User: The target is an aldehyde ferredoxin oxidoreductase N-terminal domain-containing protein from unclassified Thermoplasmata.

Target sequence, possibly a single domain: MASGAAKVAYGSFLGTGAALTVKTPGFRPRYVRIVNGTGPNAEWFESMADDTAVKHAQTGATTLLTSDGITPLADGFGVGADADLNAAGEVVHFMATE

Starting antibody Fv, numbered sequentially along each chain: VH: QVQLQESGPGLVKPSETLSLTCTVSGFSIYGSILHWVRQAPGKGLEWLGVIDYLGRDDYNTPFTSRLTISVDTSKNQFSLKLSSVTAADTAVYYCARSIPRALAHWGQGTLVTVSS VL: EIVLTQSPDFQSVTPKEKVTITCRASQSIKTYLHWYQQKPDQSPKLLIKHASELVSGIPSRFSGSGSGTDFTLTINSLEAEDAATYYCQQWLILPQTFGQGTKLEIK

Co-folded model of the target and the binder:
Amino acid sequence: MASGAAKVAYGSFLGTGAALTVKTPGFRPRYVRIVNGTGPNAEWFESMADDTAVKHAQTGATTLLTSDGITPLADGFGVGADADLNAAGEVVHFMATE
Amino acid sequence: QVQLQESGPGLVKPSETLSLTCTVSGFSIYGSILHWVRQAPGKGLEWLGVIDYLGRDDYNTPFTSRLTISVDTSKNQFSLKLSSVTAADTAVYYCARSIPRALAHWGQGTLVTVSS
Amino acid sequence: EIVLTQSPDFQSVTPKEKVTITCRASQSIKTYLHWYQQKPDQSPKLLIKHASELVSGIPSRFSGSGSGTDFTLTINSLEAEDAATYYCQQWLILPQTFGQGTKLEIK
Repeated sequence: MASGAAKVAYGSFLGTGAALTVKTPGFRPRYVRIVNGTGPNAEWFESMADDTAVKHAQTGATTLLTSDGITPLADGFGVGADADLNAAGEVVHFMATE
Repeated sequence: QVQLQESGPGLVKPSETLSLTCTVSGFSIYGSILHWVRQAPGKGLEWLGVIDYLGRDDYNTPFTSRLTISVDTSKNQFSLKLSSVTAADTAVYYCARSIPRALAHWGQGTLVTVSS
Repeated sequence: EIVLTQSPDFQSVTPKEKVTITCRASQSIKTYLHWYQQKPDQSPKLLIKHASELVSGIPSRFSGSGSGTDFTLTINSLEAEDAATYYCQQWLILPQTFGQGTKLEIK
């Protein structure tokens, strides 16, 4: 194979508190990191179920979000209604990798 | 320090477009999120919409067909346009800056009267 | 849309009394509720965020409590300057919504 470099996208979206999609990556991610300046950050890995995430509280506690999380899509990812990942009226930052 | 100032015509005729600007200072417009809220005389607060510095917006349901919020980072300004106004749109209009999850900084408000 | 209903709409109060104002949400908003004070001809002023967190610079006679659907703003030992209209606001989901307001007047 001539090249195997994975695609990476950095970006942000305006949270609404209701499920939304982020299609700016343009590829199906195998990893997504969510950075929310007002609450827990979160990660999603390809081996995890759809609509889930691992949350990292600013206190250091790690918890599993079992619904309203991250779902990979052909051209990006979906974000459920979780108040930290989809903070209403806030800019939420992400990194997505293929 | 942080200042928000609404400006625009105080009188607008029915069926015309209400146009306001919010000029900001004392903080970077980059990364900022701004809300518009109005208050009819003697009435409560009504949330109109939100916009970020990249122009991503969301509007209260009754206004989705008439309301446009915009941003011009080169002028440190956010703008509101409300089309097809009626007397029911007479209100004091506020712009407000969110800090995490709260509207902590408000402009002084500007009264817009819709009258023939 | 989440509807917030405040009670009472209006209350005439005596200085130094304890005053409670309630806000009820049409569905759970967890602790994503804020309280604002608005004096005549002034912009709203944030008092309490996240249901119970007193904002820096706000007198300690103000307090907030509640979660889910039922919230209370309490003014312990009311002062004359507290005559104003008070609003609750939910921040859980867009569109953001306010309660209809509670007006407090001194005696």

Expert: Every structure and binding effect here is computed by a prediction model, so each is a presumably sensible estimate rather than a measurement.

User: The starting design is the template, and its heavy Pro100 rests against target Thr38. What does Pro100 to Asn do?

Expert: It is predicted to weaken binding. Asn still meets target Thr38, and heavy Arg101 gains contact with target Ala87, so the contacts do not explain the decline.

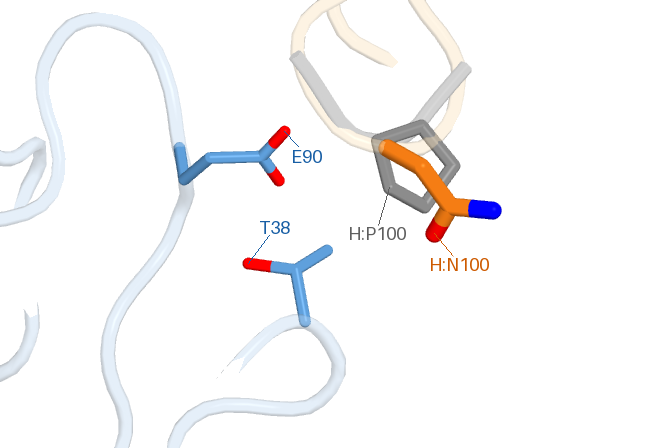
Heavy Pro100 to Asn near target Thr38 and Glu90, with the old side chain gray, the new one orange and target residues blue. Here and below, any dashes link polar atoms that lie close in one sampled model; the text follows the consensus of the predictions, so the two can differ.

User: Heavy Arg56 hydrogen-bonds to the backbone and side chain of target Ser12 and lies against Phe13 and Leu14. Light Leu92 grazes target Gly17, Ala83 and Ala88. What about heavy Arg56 to Leu with light Leu92 to Trp?

Expert: The pair is predicted to weaken binding greatly, and the antibody has no reliable placement on the target. Leu cannot make arginine's side-chain hydrogen bonds, but this candidate cannot separate the two mutations.

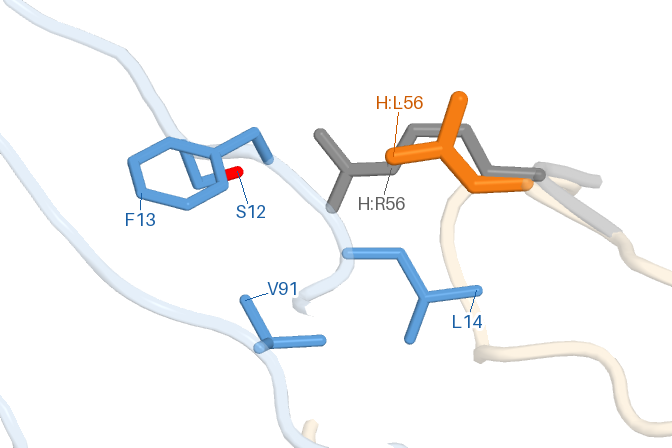
Heavy Arg56 to Leu, overlaid on the template's pose, with target Ser12, Phe13, Leu14 and Val91.

User: Suppose heavy Arg56 to Trp comes with light Tyr32 to Ile, replacing a ring that touches target Ala83?

Expert: Predicted binding weakens sharply, again without a trustworthy pose. Losing the bonds to target Ser12, the ring against Ala83, or both could be responsible.

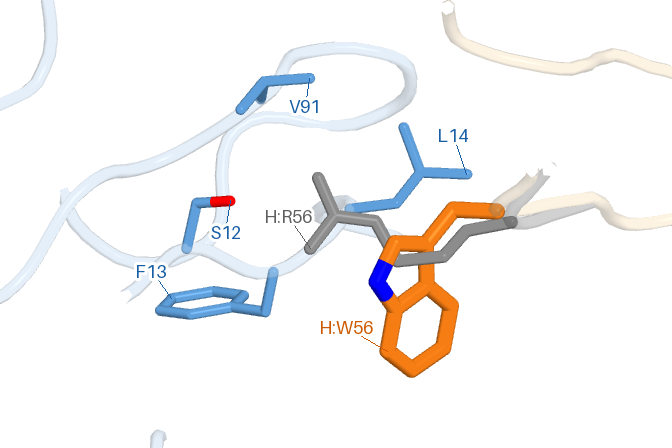
Heavy Arg56 to Trp, overlaid on the template's pose, with target Ser12, Phe13, Leu14 and Val91.

User: And heavy Arg56 to Leu alone, beside that same target strand?

Expert: This too is predicted to weaken binding greatly, leaving the pose uncertain. The light-chain mutation is therefore not needed for the loss. The strand at target Ser12 probably favors a long hydrogen-bond donor over a purely nonpolar side chain.

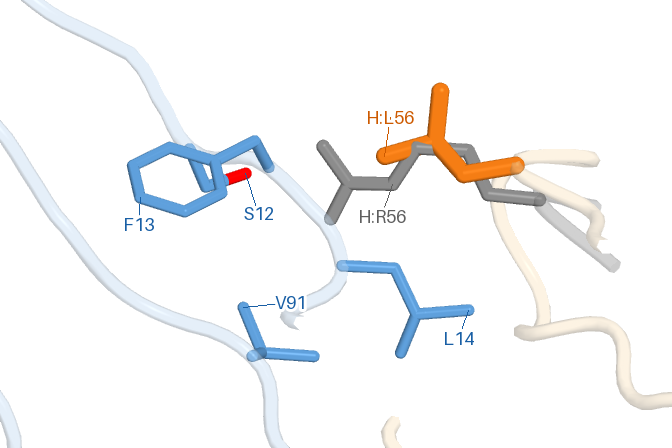
Heavy Arg56 to Leu beside target Ser12, Phe13, Leu14 and Val91.

User: Back at the contact with target Thr38, how does heavy Pro100 to Ser fare?

Expert: A large weakening of binding is predicted, with no dependable pose to inspect. Proline restricts the backbone, and a small, flexible serine may supply neither that restraint nor enough bulk to compensate.

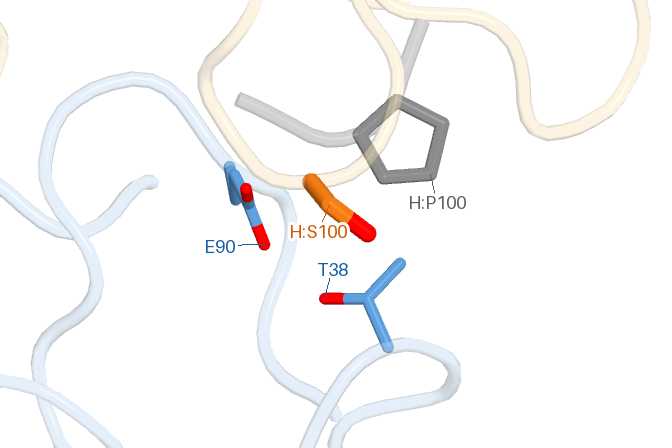
Heavy Pro100 to Ser near target Thr38 and Glu90.

User: What about heavy Pro100 to His at the same spot?

Expert: Predicted binding is about the same, so the template keeps Pro. His maintains contact with target Thr38. Heavy Arg101 picks up target Ala87 but loses its backbone hydrogen bond to Glu90, while light Trp91 loses its bond to the target Ala88 backbone. These shifts may roughly cancel.

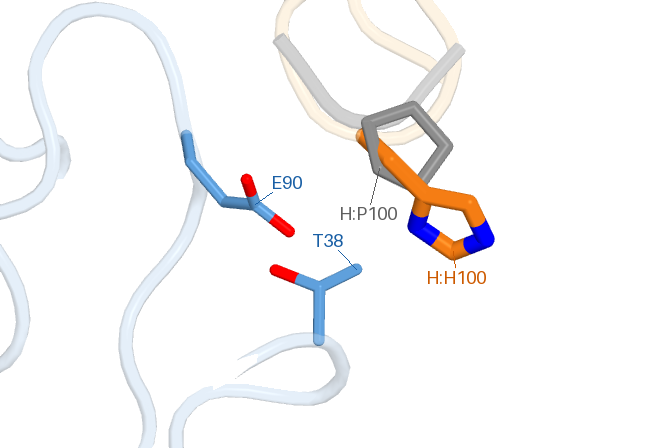
Heavy Pro100 to His near target Thr38 and Glu90.

User: Heavy Asp58 only just reaches target Thr16. What happens with Asp58 to Tyr?

Expert: The mutation is predicted to strengthen binding, and this candidate becomes the template. Tyr settles against target Thr16. Its broad ring likely offers the threonine a packing surface that the short, charged aspartate cannot.

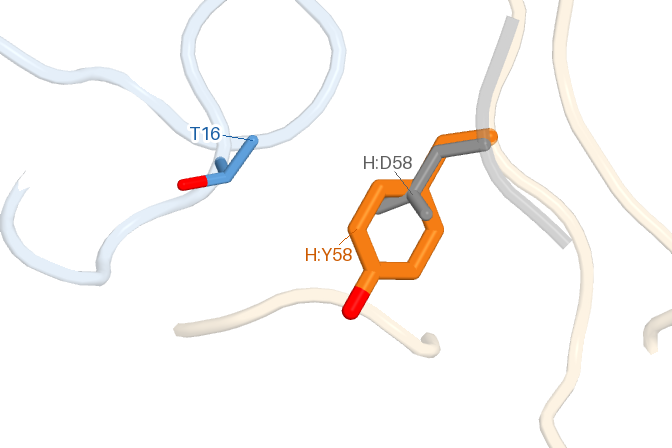
Heavy Asp58 to Tyr beside target Thr16.

User: In this template, heavy Arg56 still bonds to target Ser12 and lies along Ser12, Phe13 and Leu14. What does Arg56 to Ile do?

Expert: It is predicted to weaken binding. Ile only skims those residues and makes no hydrogen bonds to them. Elsewhere, heavy Arg101 loses a salt bridge to target Glu90, and light Leu94 loses contact with target Gly89. As with Leu, missing reach and polarity are the likely cause.

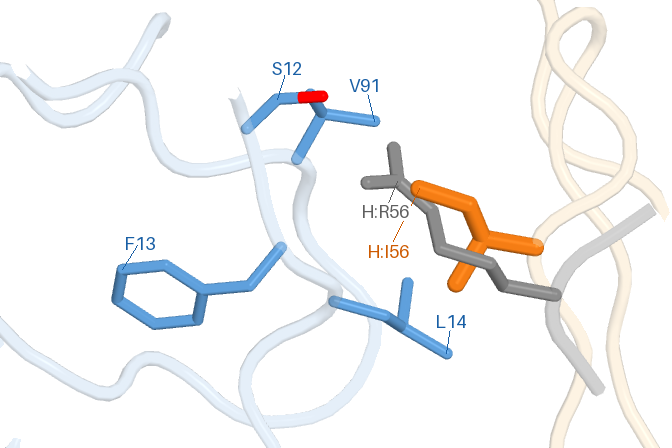
Heavy Arg56 to Ile beside target Ser12, Phe13, Leu14 and Val91.

User: How about heavy Pro100 to Asn together with light Gln96 to Tyr? The proline touches target Thr38, and the glutamine brushes target Ala88.

Expert: Together they are predicted to strengthen binding, and both enter the template. Asn stays against target Thr38, while Tyr presses on target Ala88 and hydrogen-bonds to its backbone. Heavy Arg101 gives up its backbone hydrogen bond and salt bridge to target Glu90. Since Asn alone is unfavorable in the starting design, Tyr is a plausible source of the gain, though no candidate isolates it.

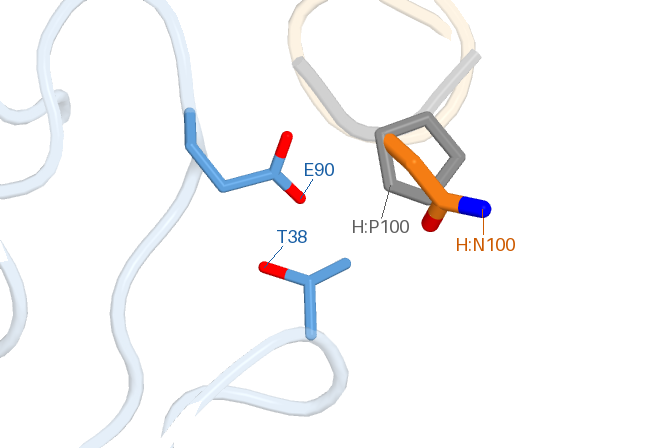
Heavy Pro100 to Asn near target Thr38 and Glu90.

User: Heavy Val50 makes only glancing contact with target Leu14. What comes of Val50 to Tyr?

Expert: Binding is predicted to weaken severely, and no convincing pose emerges. There may be too little room here for an aromatic ring, since sparse target contact need not mean empty space.

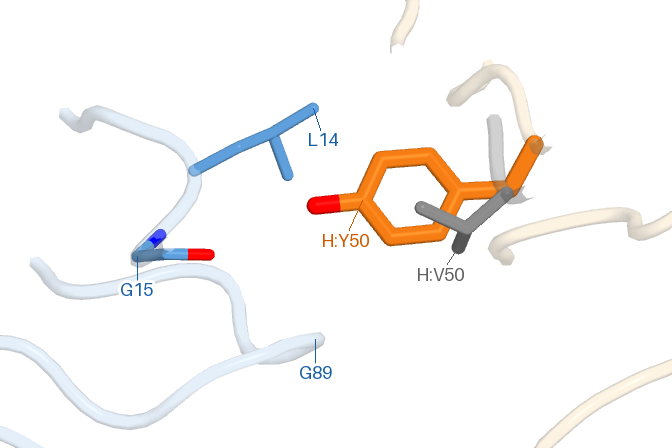
Heavy Val50 to Tyr near target Leu14, Gly15 and Gly89.

User: Light Leu92 grazes target Gly17, Ala83 and Ala88, while light Ile93 sits on target Gly17 and Ala18. What about Leu92 to Tyr plus Ile93 to Tyr?

Expert: This candidate is predicted to weaken binding. Light Tyr92 rests on target Ala83, while light Tyr93 keeps target Gly17 but loses Ala18. Adjacent rings may fit poorly against these small loop residues, although neither mutation can be blamed alone.

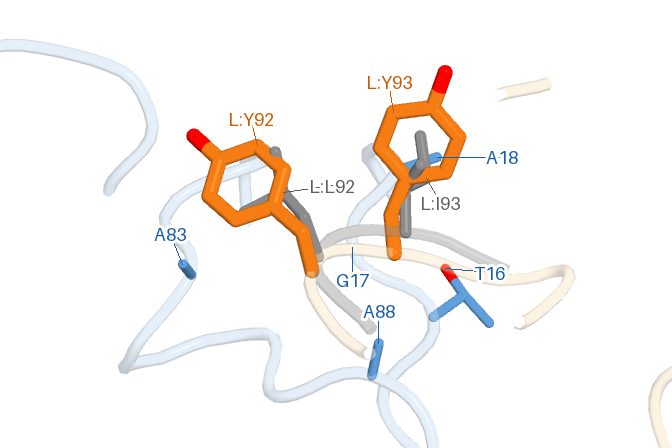
Light Leu92 to Tyr and Ile93 to Tyr with target Thr16, Gly17, Ala18, Ala83 and Ala88.

User: Heavy Ser98 scarcely meets target Gly89, and light Tyr32 leans on target Ala83. How do heavy Ser98 to Arg and light Tyr32 to Ser fare together?

Expert: They are predicted to weaken binding greatly. Heavy Arg98 hydrogen-bonds to the backbone of target Ala88 and Gly89 and contacts Gly89 and Glu90, but light Ser32 has no stable target contact. Heavy Asn100 loses target Thr38. Heavy Arg101 trades its hold on target Ala83 and Ala87 for packing against Thr38 and a salt bridge to Glu90. The losses around target Ala83 may outweigh the new bonds, with either mutation contributing.

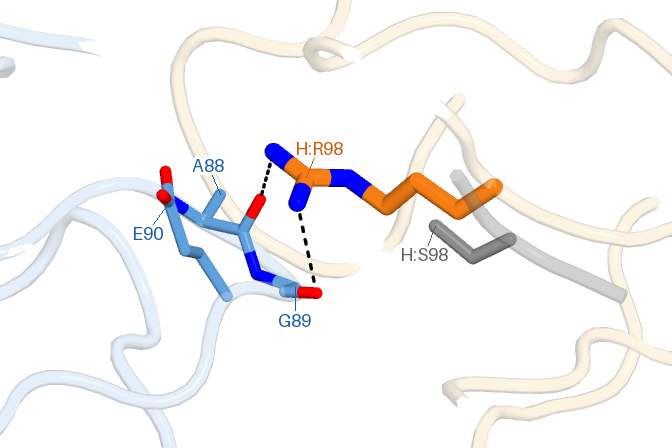
Heavy Ser98 to Arg beside target Ala88, Gly89 and Glu90.

User: Heavy Arg101 hydrogen-bonds to target Thr38 and the Ala83 backbone, and lies against Ala87 and Glu90. What does Arg101 to Lys do?

Expert: Weaker binding is predicted. Lys contacts target Glu90 and bonds to it through its own backbone, but the other contacts disappear. Positive charge alone seems insufficient, probably because arginine's branched tip can bridge partners that lysine's single amine cannot.

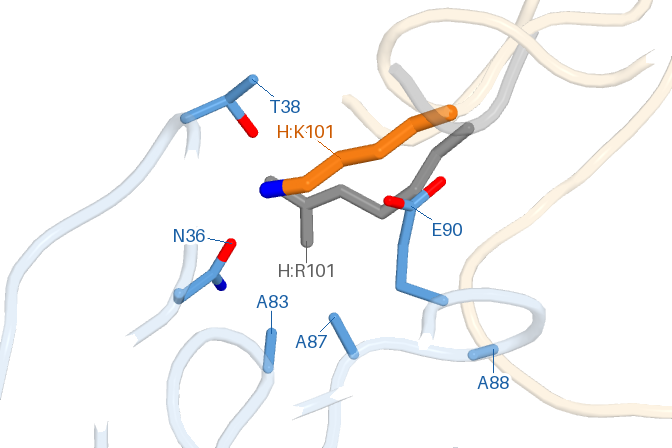
Heavy Arg101 to Lys among target Asn36, Thr38, Ala83, Ala87, Ala88 and Glu90.

User: Light Tyr96 presses on target Ala88 and bonds to its backbone. What about Tyr96 to Arg?

Expert: That is predicted to weaken binding drastically. Arg merely brushes target Ala88 and Glu90. Heavy Ser98 and Arg101 gain hydrogen bonds to target Glu90, and heavy Arg101 forms a salt bridge with target Asp84 while losing Ala87. These polar gains apparently cannot replace the tyrosine's fit against target Ala88.

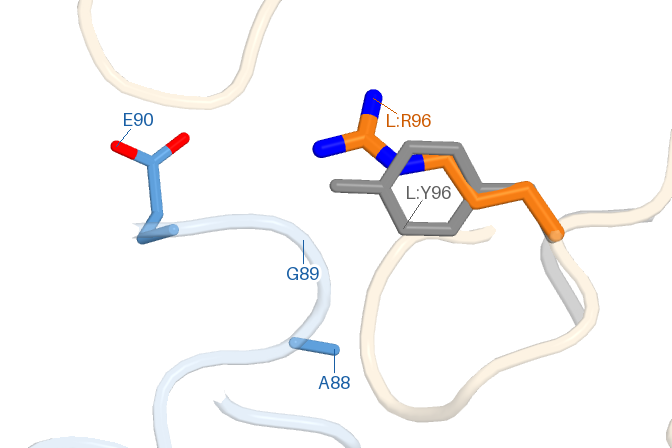
Light Tyr96 to Arg near target Ala88, Gly89 and Glu90.

User: With light Ile93 on target Gly17 and Ala18, and light Tyr96 on target Ala88, what follows from Ile93 to Lys plus Tyr96 to Trp?

Expert: Predicted binding is essentially unchanged, and the template stays. Lys retains only target Gly17, while Trp loses the hydrogen bond but covers target Ala88 and Gly89. Broader aromatic contact may make up for that bond, though the two mutations could also offset each other.

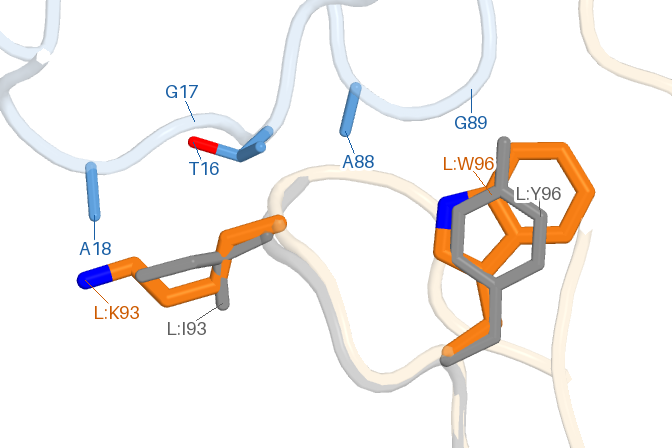
Light Ile93 to Lys and Tyr96 to Trp with target Thr16, Gly17, Ala18, Ala88 and Gly89.

User: Light Trp91 now has only marginal contact with target Ala88. What happens with Trp91 to Ser?

Expert: It is predicted to strengthen binding, so Ser joins the template. Its own contact with target Ala88 is just as faint, but heavy Arg56 gains packing against target Leu14, and heavy Arg101 regains its backbone hydrogen bond to target Glu90. The benefit looks indirect: removing a bulky ring may let neighboring loops settle.

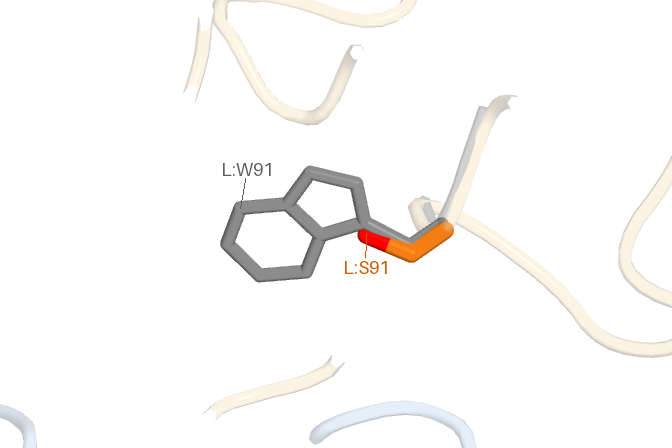
Light Trp91 to Ser, with no target residue close enough to be drawn.

User: Light Ile93 rests on target Gly17 in this template. How does Ile93 to Lys do alone?

Expert: No appreciable change in binding is predicted, and Ile stays. Lys also rests on target Gly17, so its hydrocarbon stem can probably supply the same modest contact.

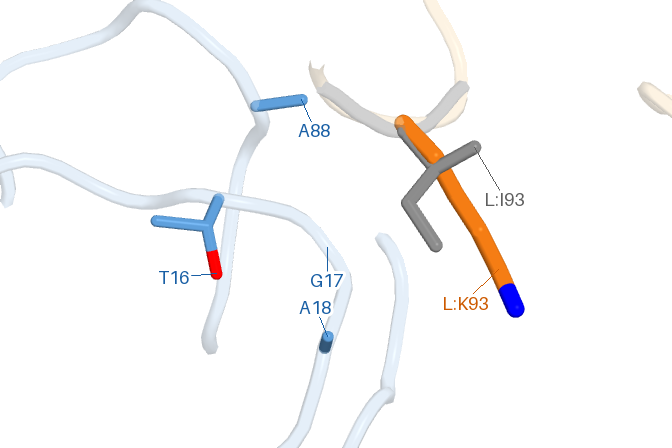
Light Ile93 to Lys near target Thr16, Gly17, Ala18 and Ala88.

User: Heavy Ile33 contacts target Glu90 and Val91, and heavy Asp52 also meets that valine. What about Ile33 to Phe with Asp52 to Leu?

Expert: The combination is predicted to weaken binding greatly. Both positions keep their contacts, and Phe adds target Gly89. However, heavy Arg56 loses target Leu14 and its bond to the Ser12 backbone, while heavy Asn100 loses target Thr38. Added bulk may displace these neighbors, though the share of each mutation is unknown.

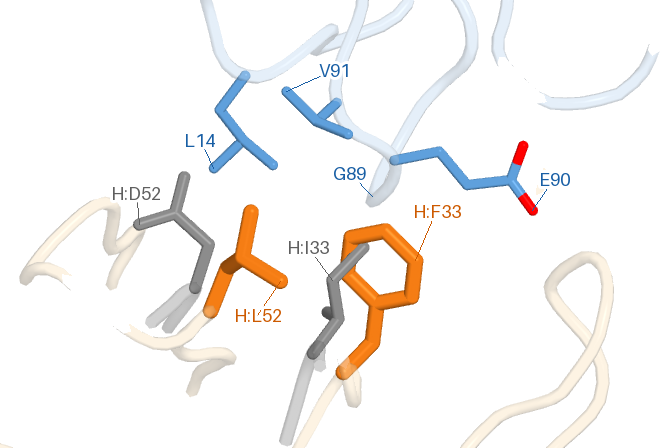
Heavy Ile33 to Phe and Asp52 to Leu with target Leu14, Gly89, Glu90 and Val91.

User: Which candidate is best overall, and what does this target want from a binder?

Expert: The best carries heavy Asp58 to Tyr and Pro100 to Asn, with light Trp91 to Ser and Gln96 to Tyr. It is predicted to bind far more strongly than the starting design, through a confidently modelled interface.

Its sequence is: VH: QVQLQESGPGLVKPSETLSLTCTVSGFSIYGSILHWVRQAPGKGLEWLGVIDYLGRDYYNTPFTSRLTISVDTSKNQFSLKLSSVTAADTAVYYCARSINRALAHWGQGTLVTVSS VL: EIVLTQSPDFQSVTPKEKVTITCRASQSIKTYLHWYQQKPDQSPKLLIKHASELVSGIPSRFSGSGSGTDFTLTINSLEAEDAATYYCQQSLILPYTFGQGTKLEIK

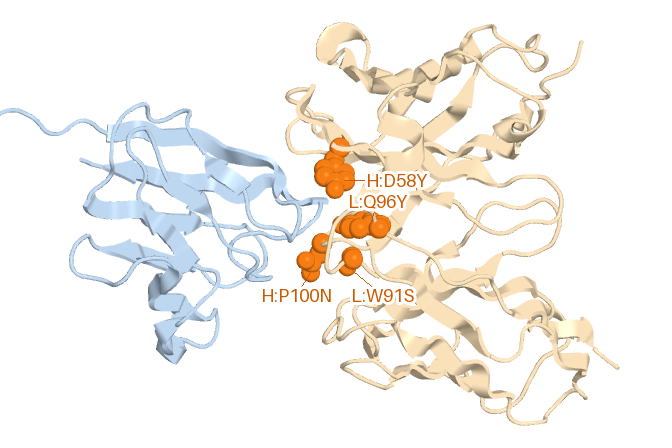
The whole final complex, with the target pale blue, the binder pale orange and side chains that differ from the start as orange spheres.

The predictions favor arginine at two heavy-chain positions. Heavy Arg56 hydrogen-bonds to target Ser12 and follows the strand through Leu14, while heavy Arg101 spans target Ala83, Ala87 and Glu90. They also favor aromatic rings against small loop residues, with heavy Tyr58 on target Thr16 and light Tyr96 on target Ala88, and a small side chain at light position 91.

Around these, heavy Asn100 bonds to target Thr38, though it is favored only in the company of light Tyr96. Heavy Ile33 and Asp52 cover target Val91, light Tyr32 meets target Ala83, and light Leu94 makes a backbone hydrogen bond with target Thr16, but none of these four is varied alone. Light position 93 accepts either Ile or Lys.

The predictions disfavor nonpolar replacements for heavy Arg56, Lys at heavy 101, Ser at heavy 100, Tyr at heavy 50 and Arg at light 96. They also argue against paired mutations that add local contacts while loosening the hold on target Ser12, Thr38 or Ala83.